# Mutating an antibody Fv against a histidine kinase domain

The starting design was an antibody Fv modelled against a helix and adjoining loop of a histidine kinase dimerization/phospho-acceptor domain-containing protein from *Ruminococcus gnavus*. All structures were computed, so every effect on binding is a prediction, not a measurement.

Target: MGHIDELNKQRQHFFATASHELKTPITIIKGQVESMIMEIGRYKDTRRILPETLKEIENMEQLVKEILSISKLEMNTTQYGTPLLVPNWG

Starting design: VH: QVQLQQSGPGLVKPSQTLSLTCAISGDSVTASLTVWNWIRQSPSRGLEWLGRIDYDGKWSNDYALSVKSRITINPDTSKNQFSLQLNSVTPEDTAVYYCARVAIEDGTVQVIWGQGTLVTVSS VL: DIQMTQSPSSLSASVGDRVTITCRASQTIGLKLAWYQQKPGKAPKLLIYAISTLASGVPSRFSGSGSGTDFTLTISSLQPEDFATYYCQQVEPPSTFGQGTKVEIK

The predicted pose of the binder on its target:
Amino acid sequence: MGHIDELNKQRQHFFATASHELKTPITIIKGQVESMIMEIGRYKDTRRILPETLKEIENMEQLVKEILSISKLEMNTTQYGTPLLVPNWG
Amino acid sequence: QVQLQQSGPGLVKPSQTLSLTCAISGDSVTASLTVWNWIRQSPSRGLEWLGRIDYDGKWSNDYALSVKSRITINPDTSKNQFSLQLNSVTPEDTAVYYCARVAIEDGTVQVIWGQGTLVTVSS
Amino acid sequence: DIQMTQSPSSLSASVGDRVTITCRASQTIGLKLAWYQQKPGKAPKLLIYAISTLASGVPSRFSGSGSGTDFTLTISSLQPEDFATYYCQQVEPPSTFGQGTKVEIK
């Protein structure tokens, strides 16, 4: 009973952490695009700014790949009957 | 939390210069990702954007074509203010004048307006 | 500069009605379109920017759509506090506003 609650908390923590890590590049990208729309400061020159926005998109893409890689590892481990990432009674 | 307080005379004679000041509290006039605007509103022309300034290492300005030959918007960093000067006014310049802050904060557009100043251009 | 033409100039509606206001730009403006609400004696309030993004604190009954030169503000179910004048604005300097649409109680 207590270890099932710990497993759920660990999964909730992972999901919360991944969600927060994805929020950061989303906020940066959104702010860059909004600044280009409003033509503020250096954001008036979209040709110079678009590479920065692309870099943030690539950072988010890499983070998504890492999240999916972890999810695939857990699925493959469960599929082969090895409970490596899930605490087990023994 | 950011507030804009306008000041300036409400009556200006034709051919003189209209001058208004917008004092900023809770933010700096040199704040990044921020644009400081003047907008006016009259029954005959509705809302009319006049111009803006923004700071990104240096000051830039943009002015409406209708007033470009007569308008100047200046920052005053020591007083944390920005001002409007409109030269050679006529009765058609009678309007409520607003300053406005447009800023990008935490991935969102934020707009804050001053309280408005009625300026009447009359003999 | 870029002309912004709103339609209609005024309309009468009842609480609960779906209200649609259109705005046409004289040339394409990309995402550089905002909508404002103004009540008598007050400064305008930002409702929507970038065509369809709701500003902070704006109720979800407001929505924006469109592309190119044709843009729409929709109020899905009009409320008593929504009787006001609405303006579109293109935000590329030199910026311009539409002439406004007054929404009145029927």

Binder residues carry H: (heavy) or L: (light), target residues have no prefix, and numbering is sequential along each chain. CDR-H3 and L:Tyr49 met the helix around Glu34, L:Val91 rested on Met38, and L:Lys32 paired with Glu39. H:Arg52 hydrogen-bonded to the backbone of Met38 and Glu39, while H:Asp54 and H:Asp62 formed salt bridges with Lys44. Each variant was compared with the best design so far, called the reference.

## Variant 1

Mutating H:valine 102 to leucine, H:threonine 108 to asparagine and L:proline 93 to glutamine was predicted to improve binding. The longer H:Leu102 packed against Met38, which valine had only grazed. H:Asn108 kept the backbone hydrogen bond to Glu34 and added a bond to Lys30. L:Gln93, which has the amide hydrogen that proline lacks, bonded to Glu39 through its backbone. Any of these could have helped, and all three were carried into the new reference.

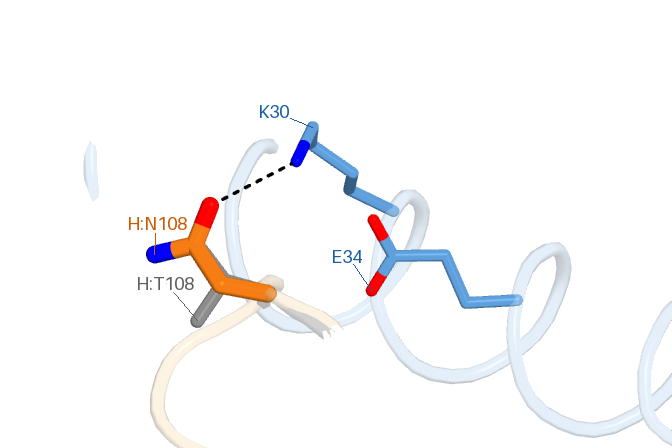
H:threonine 108 (gray) to asparagine (orange), with target Lys30 and Glu34 (blue). Only one of the repeated predictions is pictured each time, with dashes for its possible hydrogen bonds; the text follows the consensus of the predictions, so the two can differ.

## Variant 2

H:valine 35 to phenylalanine, L:lysine 32 to isoleucine, L:valine 91 to isoleucine and L:glutamate 92 to lysine were together predicted to impair binding severely. No reliable pose emerged. The valines had rested on Ile40 and Met38, where larger side chains may not have fitted.

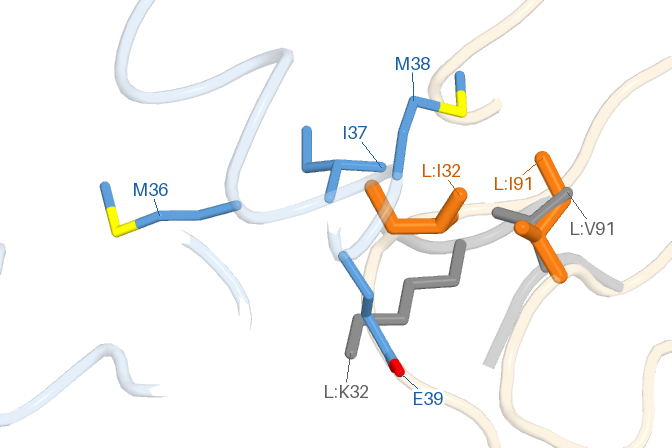
L:lysine 32 and L:valine 91 to isoleucine, overlaid on the reference pose near Met38 and Glu39.

## Variant 3

Predicted binding was essentially unchanged by H:leucine 33 to proline, H:serine 60 to glycine, H:glycine 107 to isoleucine and H:asparagine 108 to glycine. H:Pro33 lay against Ile40 instead of Tyr43, and CDR-H3 lost its hydrogen bonds to Lys30 and Glu34. New packing between H:Asp106 and Thr27 may have compensated. The reference was retained.

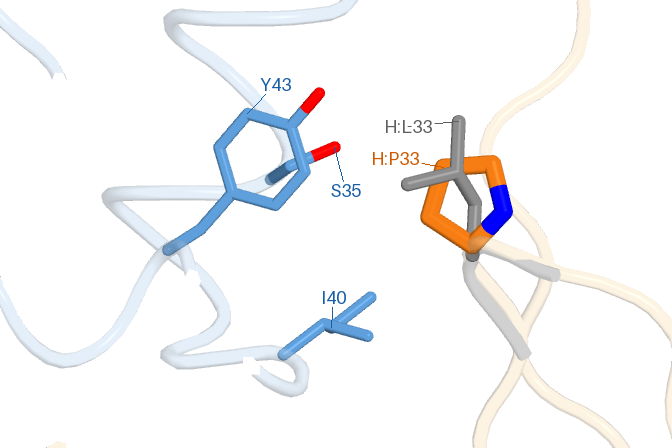
H:leucine 33 to proline, with Ile40 and Tyr43.

## Variant 4

Changing H:leucine 33 to methionine, L:tyrosine 49 to asparagine and L:glutamine 93 to lysine was predicted to impair binding. H:Met33 still met Tyr43, and L:Lys93 exchanged its earlier Glu39 contacts for a salt bridge. The short L:Asn49 lost tyrosine's hydrogen bond to Glu34 and its packing against Glu34 and Met38, plausibly the main cost.

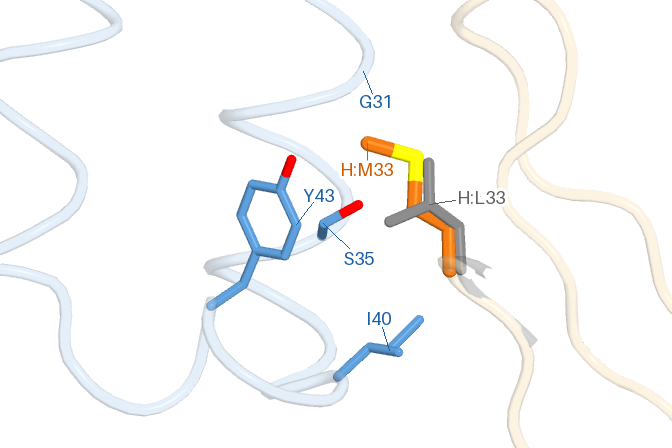
H:leucine 33 to methionine, with Ser35 and Tyr43.

## Variant 5

H:leucine 33 to glutamine, H:valine 35 to alanine, H:aspartate 56 to glutamate and L:glutamate 92 to lysine were together predicted to improve binding. H:Gln33 stayed against Tyr43 and added hydrogen bonds to Ser35 and Tyr43, which a leucine side chain cannot make. H:Glu56, one carbon longer than aspartate, formed a salt bridge with Arg42.

These gains apparently outweighed looser contact between H:Ala35 and Ile40 and the loss of two links, H:Asp54 with Lys44 and H:Asn108 with Lys30. L:Lys92, like the glutamate before it, hardly reached Glu39. This variant became the reference.

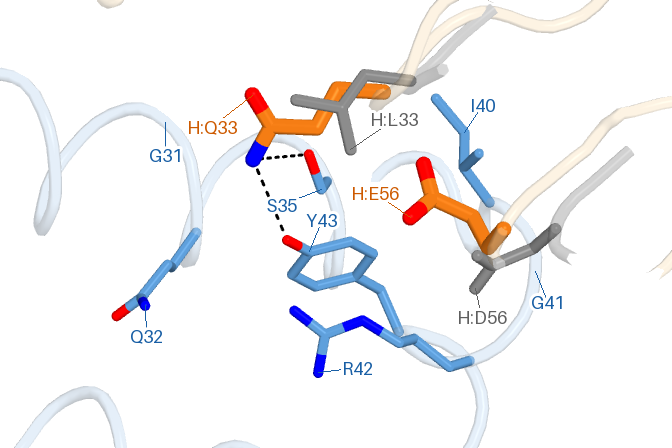
H:aspartate 56 to glutamate and H:leucine 33 to glutamine, with Ser35, Arg42 and Tyr43.

## Variant 6

Combining H:arginine 52 to glycine, H:isoleucine 104 to leucine, H:glycine 107 to arginine and L:lysine 32 to glycine was predicted to impair binding greatly. The complex could not be modelled with confidence. Removing the arginine that held the backbone of Met38 and Glu39 was one possible cause.

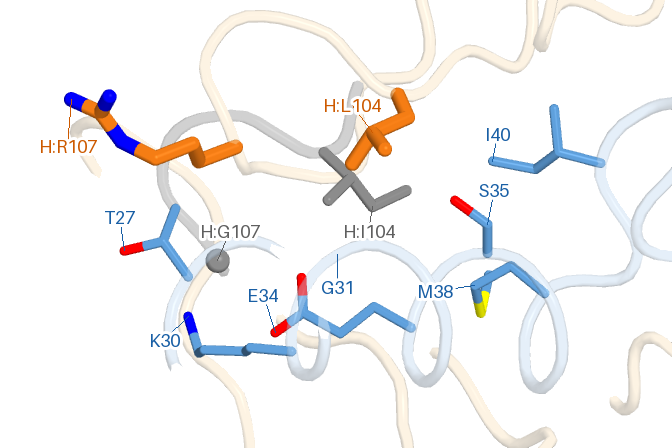
H:isoleucine 104 to leucine and H:glycine 107 to arginine, with Lys30, Gly31 and Glu34.

## Variant 7

H:isoleucine 104 to arginine, H:asparagine 108 to glutamate and L:leucine 31 to isoleucine were predicted to impair binding sharply. H:Arg104 gained a salt bridge with Glu34, and L:Ile31 remained against Ile37. However, H:Glu108 lost the backbone bond to Glu34 and brought a like charge near it. Hydrogen bonds from H:Gln33 to Ser35 and H:Arg52 to Met38 also disappeared, perhaps adding to the cost.

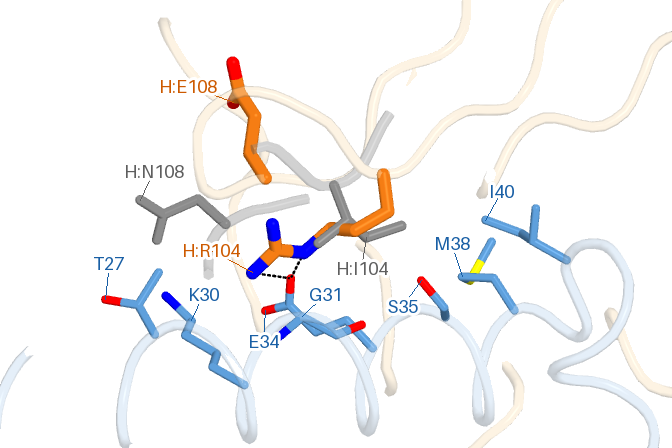
H:isoleucine 104 to arginine and H:asparagine 108 to glutamate, with Gly31 and Glu34.

## Variant 8

Mutating H:threonine 34 to valine, H:leucine 102 to threonine, H:isoleucine 104 to histidine and L:lysine 32 to arginine was predicted to impair binding severely. H:Thr102 met Ile40 instead of Met38, and L:Arg32 kept the Glu39 salt bridge but left Ile37. New polar contacts, including one from H:His104 to Glu34, seemingly could not replace that hydrophobic packing.

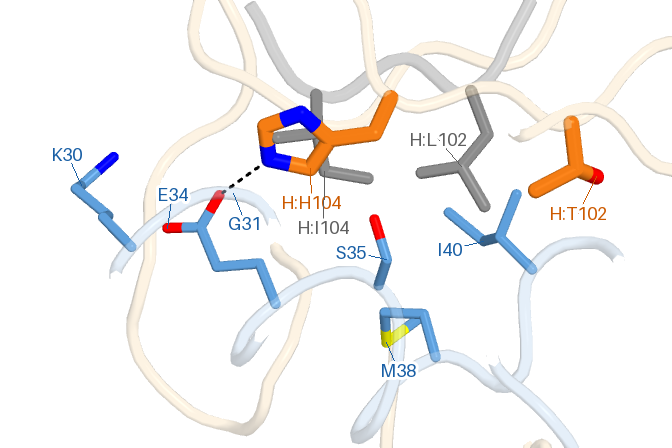
H:isoleucine 104 to histidine and H:leucine 102 to threonine, with Glu34, Met38 and Ile40.

## Variant 9

H:isoleucine 104 to threonine, H:glycine 107 to asparagine and L:valine 91 to tyrosine were predicted to impair binding greatly. The pose was too uncertain to assign contacts. Threonine may have covered the helix at Gly31 less well, and tyrosine may have crowded Met38.

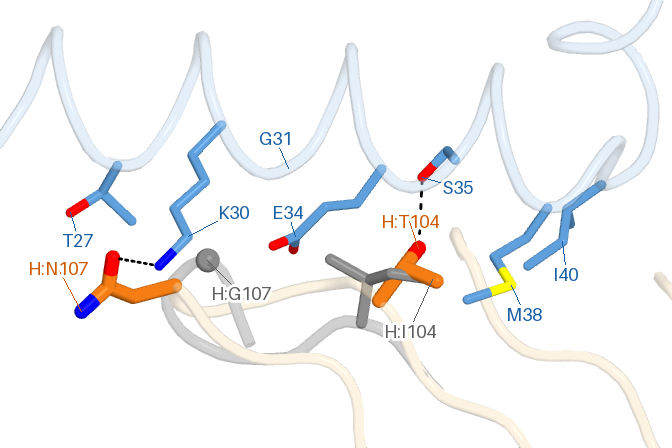
H:isoleucine 104 to threonine and H:glycine 107 to asparagine, with Lys30 and Gly31.

## Variant 10

Together, H:leucine 102 to phenylalanine, H:glycine 107 to lysine, L:lysine 32 to serine and L:tyrosine 49 to tryptophan were predicted to impair binding strongly. Both heavy-chain positions kept their contacts, but L:Ser32 lost the Glu39 salt bridge. L:Trp49, bulkier and without a hydroxyl, lay against Ile37 instead of Glu34 and Met38. The salt bridge between H:Glu56 and Arg42 also broke.

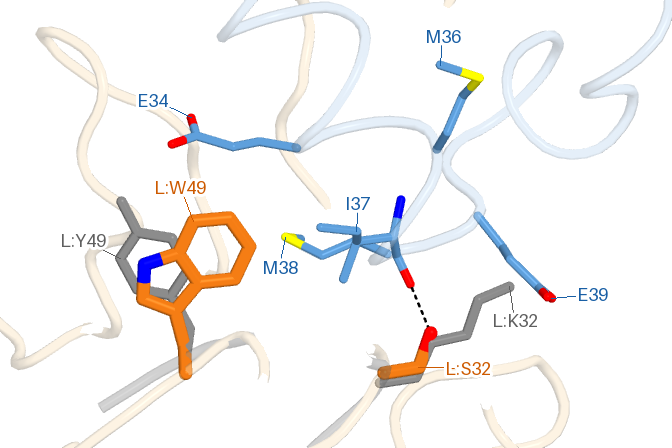
L:tyrosine 49 to tryptophan and L:lysine 32 to serine, with Glu34, Ile37 and Glu39.

## Variant 11

Changing H:glycine 107 to threonine, L:lysine 32 to arginine and L:valine 91 to glycine was predicted to impair binding. H:Thr107 added packing against Thr27, and L:Arg32 bonded to the backbone of Met36 and Ile37. Hydrophobic losses probably mattered more, since L:Gly91 had no side chain for Met38 and L:Leu31 no longer packed against Ile37.

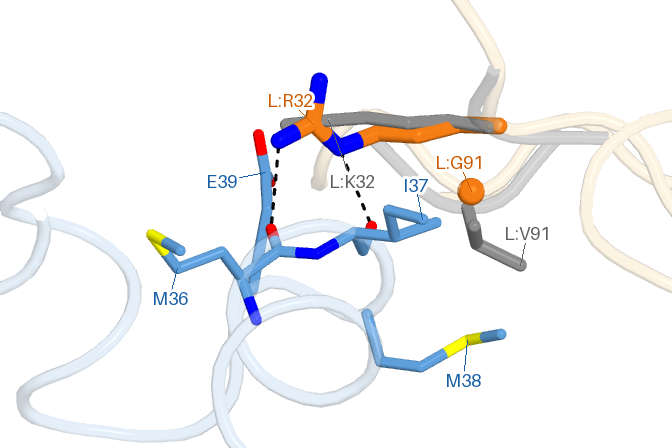
L:lysine 32 to arginine and L:valine 91 to glycine, with Met36 through Glu39.

## Variant 12

H:threonine 34 to leucine, L:leucine 31 to phenylalanine, L:tyrosine 49 to glycine and L:glutamine 93 to tyrosine were predicted to impair binding. L:Gly49 made no lasting contact, and L:Phe31 only brushed Ile37. L:Tyr93 kept the backbone bond to Glu39 and reached Met38, apparently too little compensation.

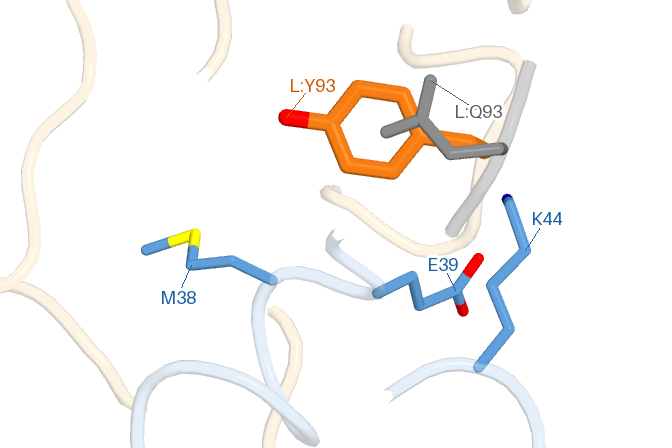
L:glutamine 93 to tyrosine, with Met38, Glu39 and Lys44.

## Variant 13

Combining H:arginine 52 to leucine, H:leucine 102 to phenylalanine, H:glycine 107 to valine and H:valine 109 to isoleucine was predicted to impair binding severely. No dependable pose was available to explain this, although a leucine side chain could not have supplied arginine's hydrogen bonds to the target backbone.

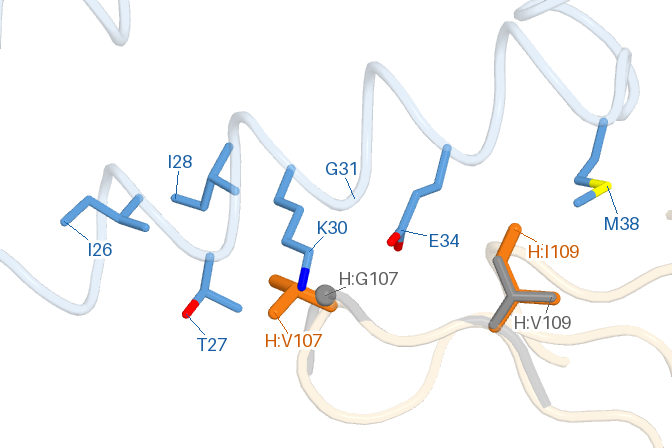
H:glycine 107 to valine and H:valine 109 to isoleucine, overlaid on the reference pose near Lys30, Glu34 and Met38.

## Variant 14

H:serine 60 to tyrosine, H:valine 109 to methionine, L:lysine 32 to tyrosine and L:tyrosine 49 to histidine were predicted to impair binding greatly. H:Tyr60 settled against Gly41 and H:Met109 still met Met38, but the smaller L:His49 scarcely reached Glu34. The salt bridges to Glu39 and Arg42 vanished too, probably compounding that loss.

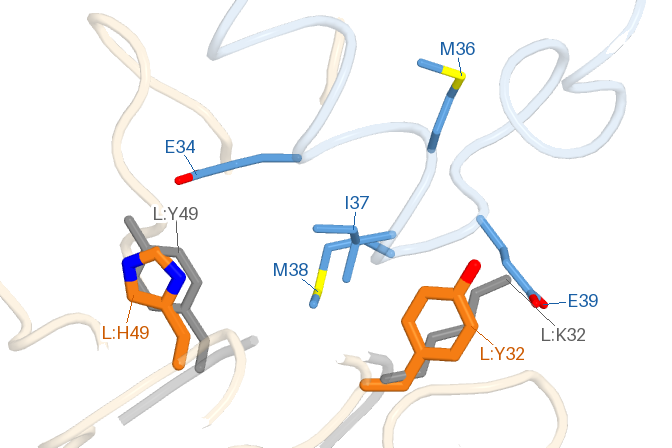
L:lysine 32 to tyrosine and L:tyrosine 49 to histidine, with Glu34, Ile37 and Glu39.

## Variant 15

H:aspartate 106 to serine, H:valine 109 to glutamine, L:lysine 32 to glycine and L:alanine 50 to serine left predicted binding about the same. The Glu39 salt bridge and two CDR-H3 backbone bonds were lost. New hydrogen bonds to Glu34 from H:Gln109 and L:Ser50 may have restored the balance. The reference was retained.

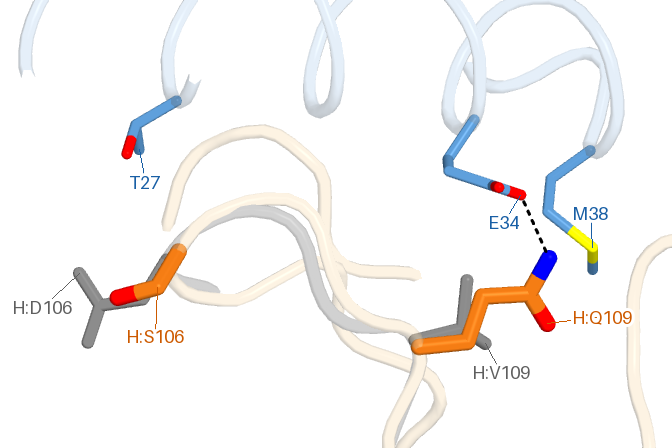
H:valine 109 to glutamine and H:aspartate 106 to serine, with Thr27, Glu34 and Met38.

## Variant 16

Mutating H:arginine 52 to tyrosine, H:asparagine 108 to proline, H:valine 109 to leucine and L:lysine 32 to arginine was predicted to impair binding sharply. The Fv could not be placed reliably. Possible causes included losing H:Arg52 and introducing proline where the binder's backbone had bonded to Glu34.

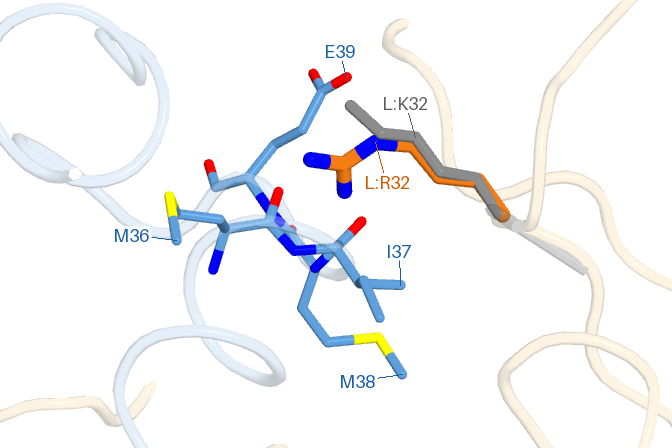
L:lysine 32 to arginine, overlaid on the reference pose near Ile37 and Glu39.

## What the predictions favored

Variant 5, which included the mutations of variant 1, was the best overall. It was predicted to bind far better than the starting design, with moderate confidence in its modelled interface.

Final design: VH: QVQLQQSGPGLVKPSQTLSLTCAISGDSVTASQTAWNWIRQSPSRGLEWLGRIDYEGKWSNDYALSVKSRITINPDTSKNQFSLQLNSVTPEDTAVYYCARLAIEDGNVQVIWGQGTLVTVSS VL: DIQMTQSPSSLSASVGDRVTITCRASQTIGLKLAWYQQKPGKAPKLLIYAISTLASGVPSRFSGSGSGTDFTLTISSLQPEDFATYYCQQVKQPSTFGQGTKVEIK

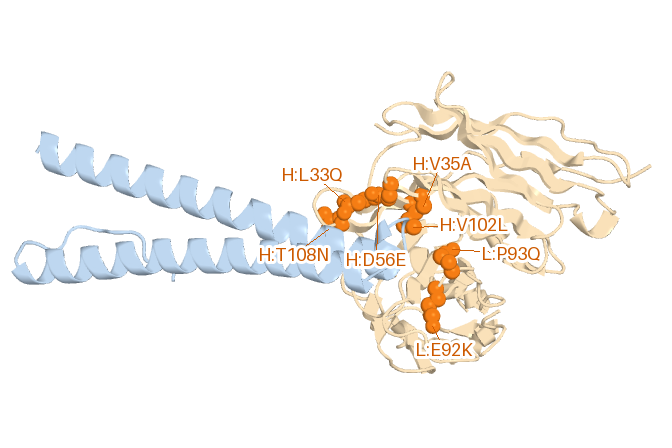
The final complex, with the target pale blue, the binder pale orange and side chains changed from the start as orange spheres.

Because mutations always came in groups, individual preferences remained inferences. The predictions favored aliphatic side chains around Met38 (H:Leu102, H:Val109, L:Val91) and over Gly31 (H:Ile104), with L:Tyr49 offering Glu34 both a ring and a hydrogen bond. They also favored polar partners: H:Arg52 for the target backbone, H:Gln33 for Ser35 and Tyr43, acidic H:Glu56 and H:Asp62 for Arg42 and Lys44, and backbone bonds from H:Asn108 and L:Gln93 to Glu34 and Glu39. The L:Lys32 salt bridge appeared dispensable in one combination.

The changes to avoid were replacements of H:Arg52, H:Ile104, L:Tyr49 or L:Val91. Every variant containing one was predicted to impair binding, even when it gained a salt bridge or hydrogen bond.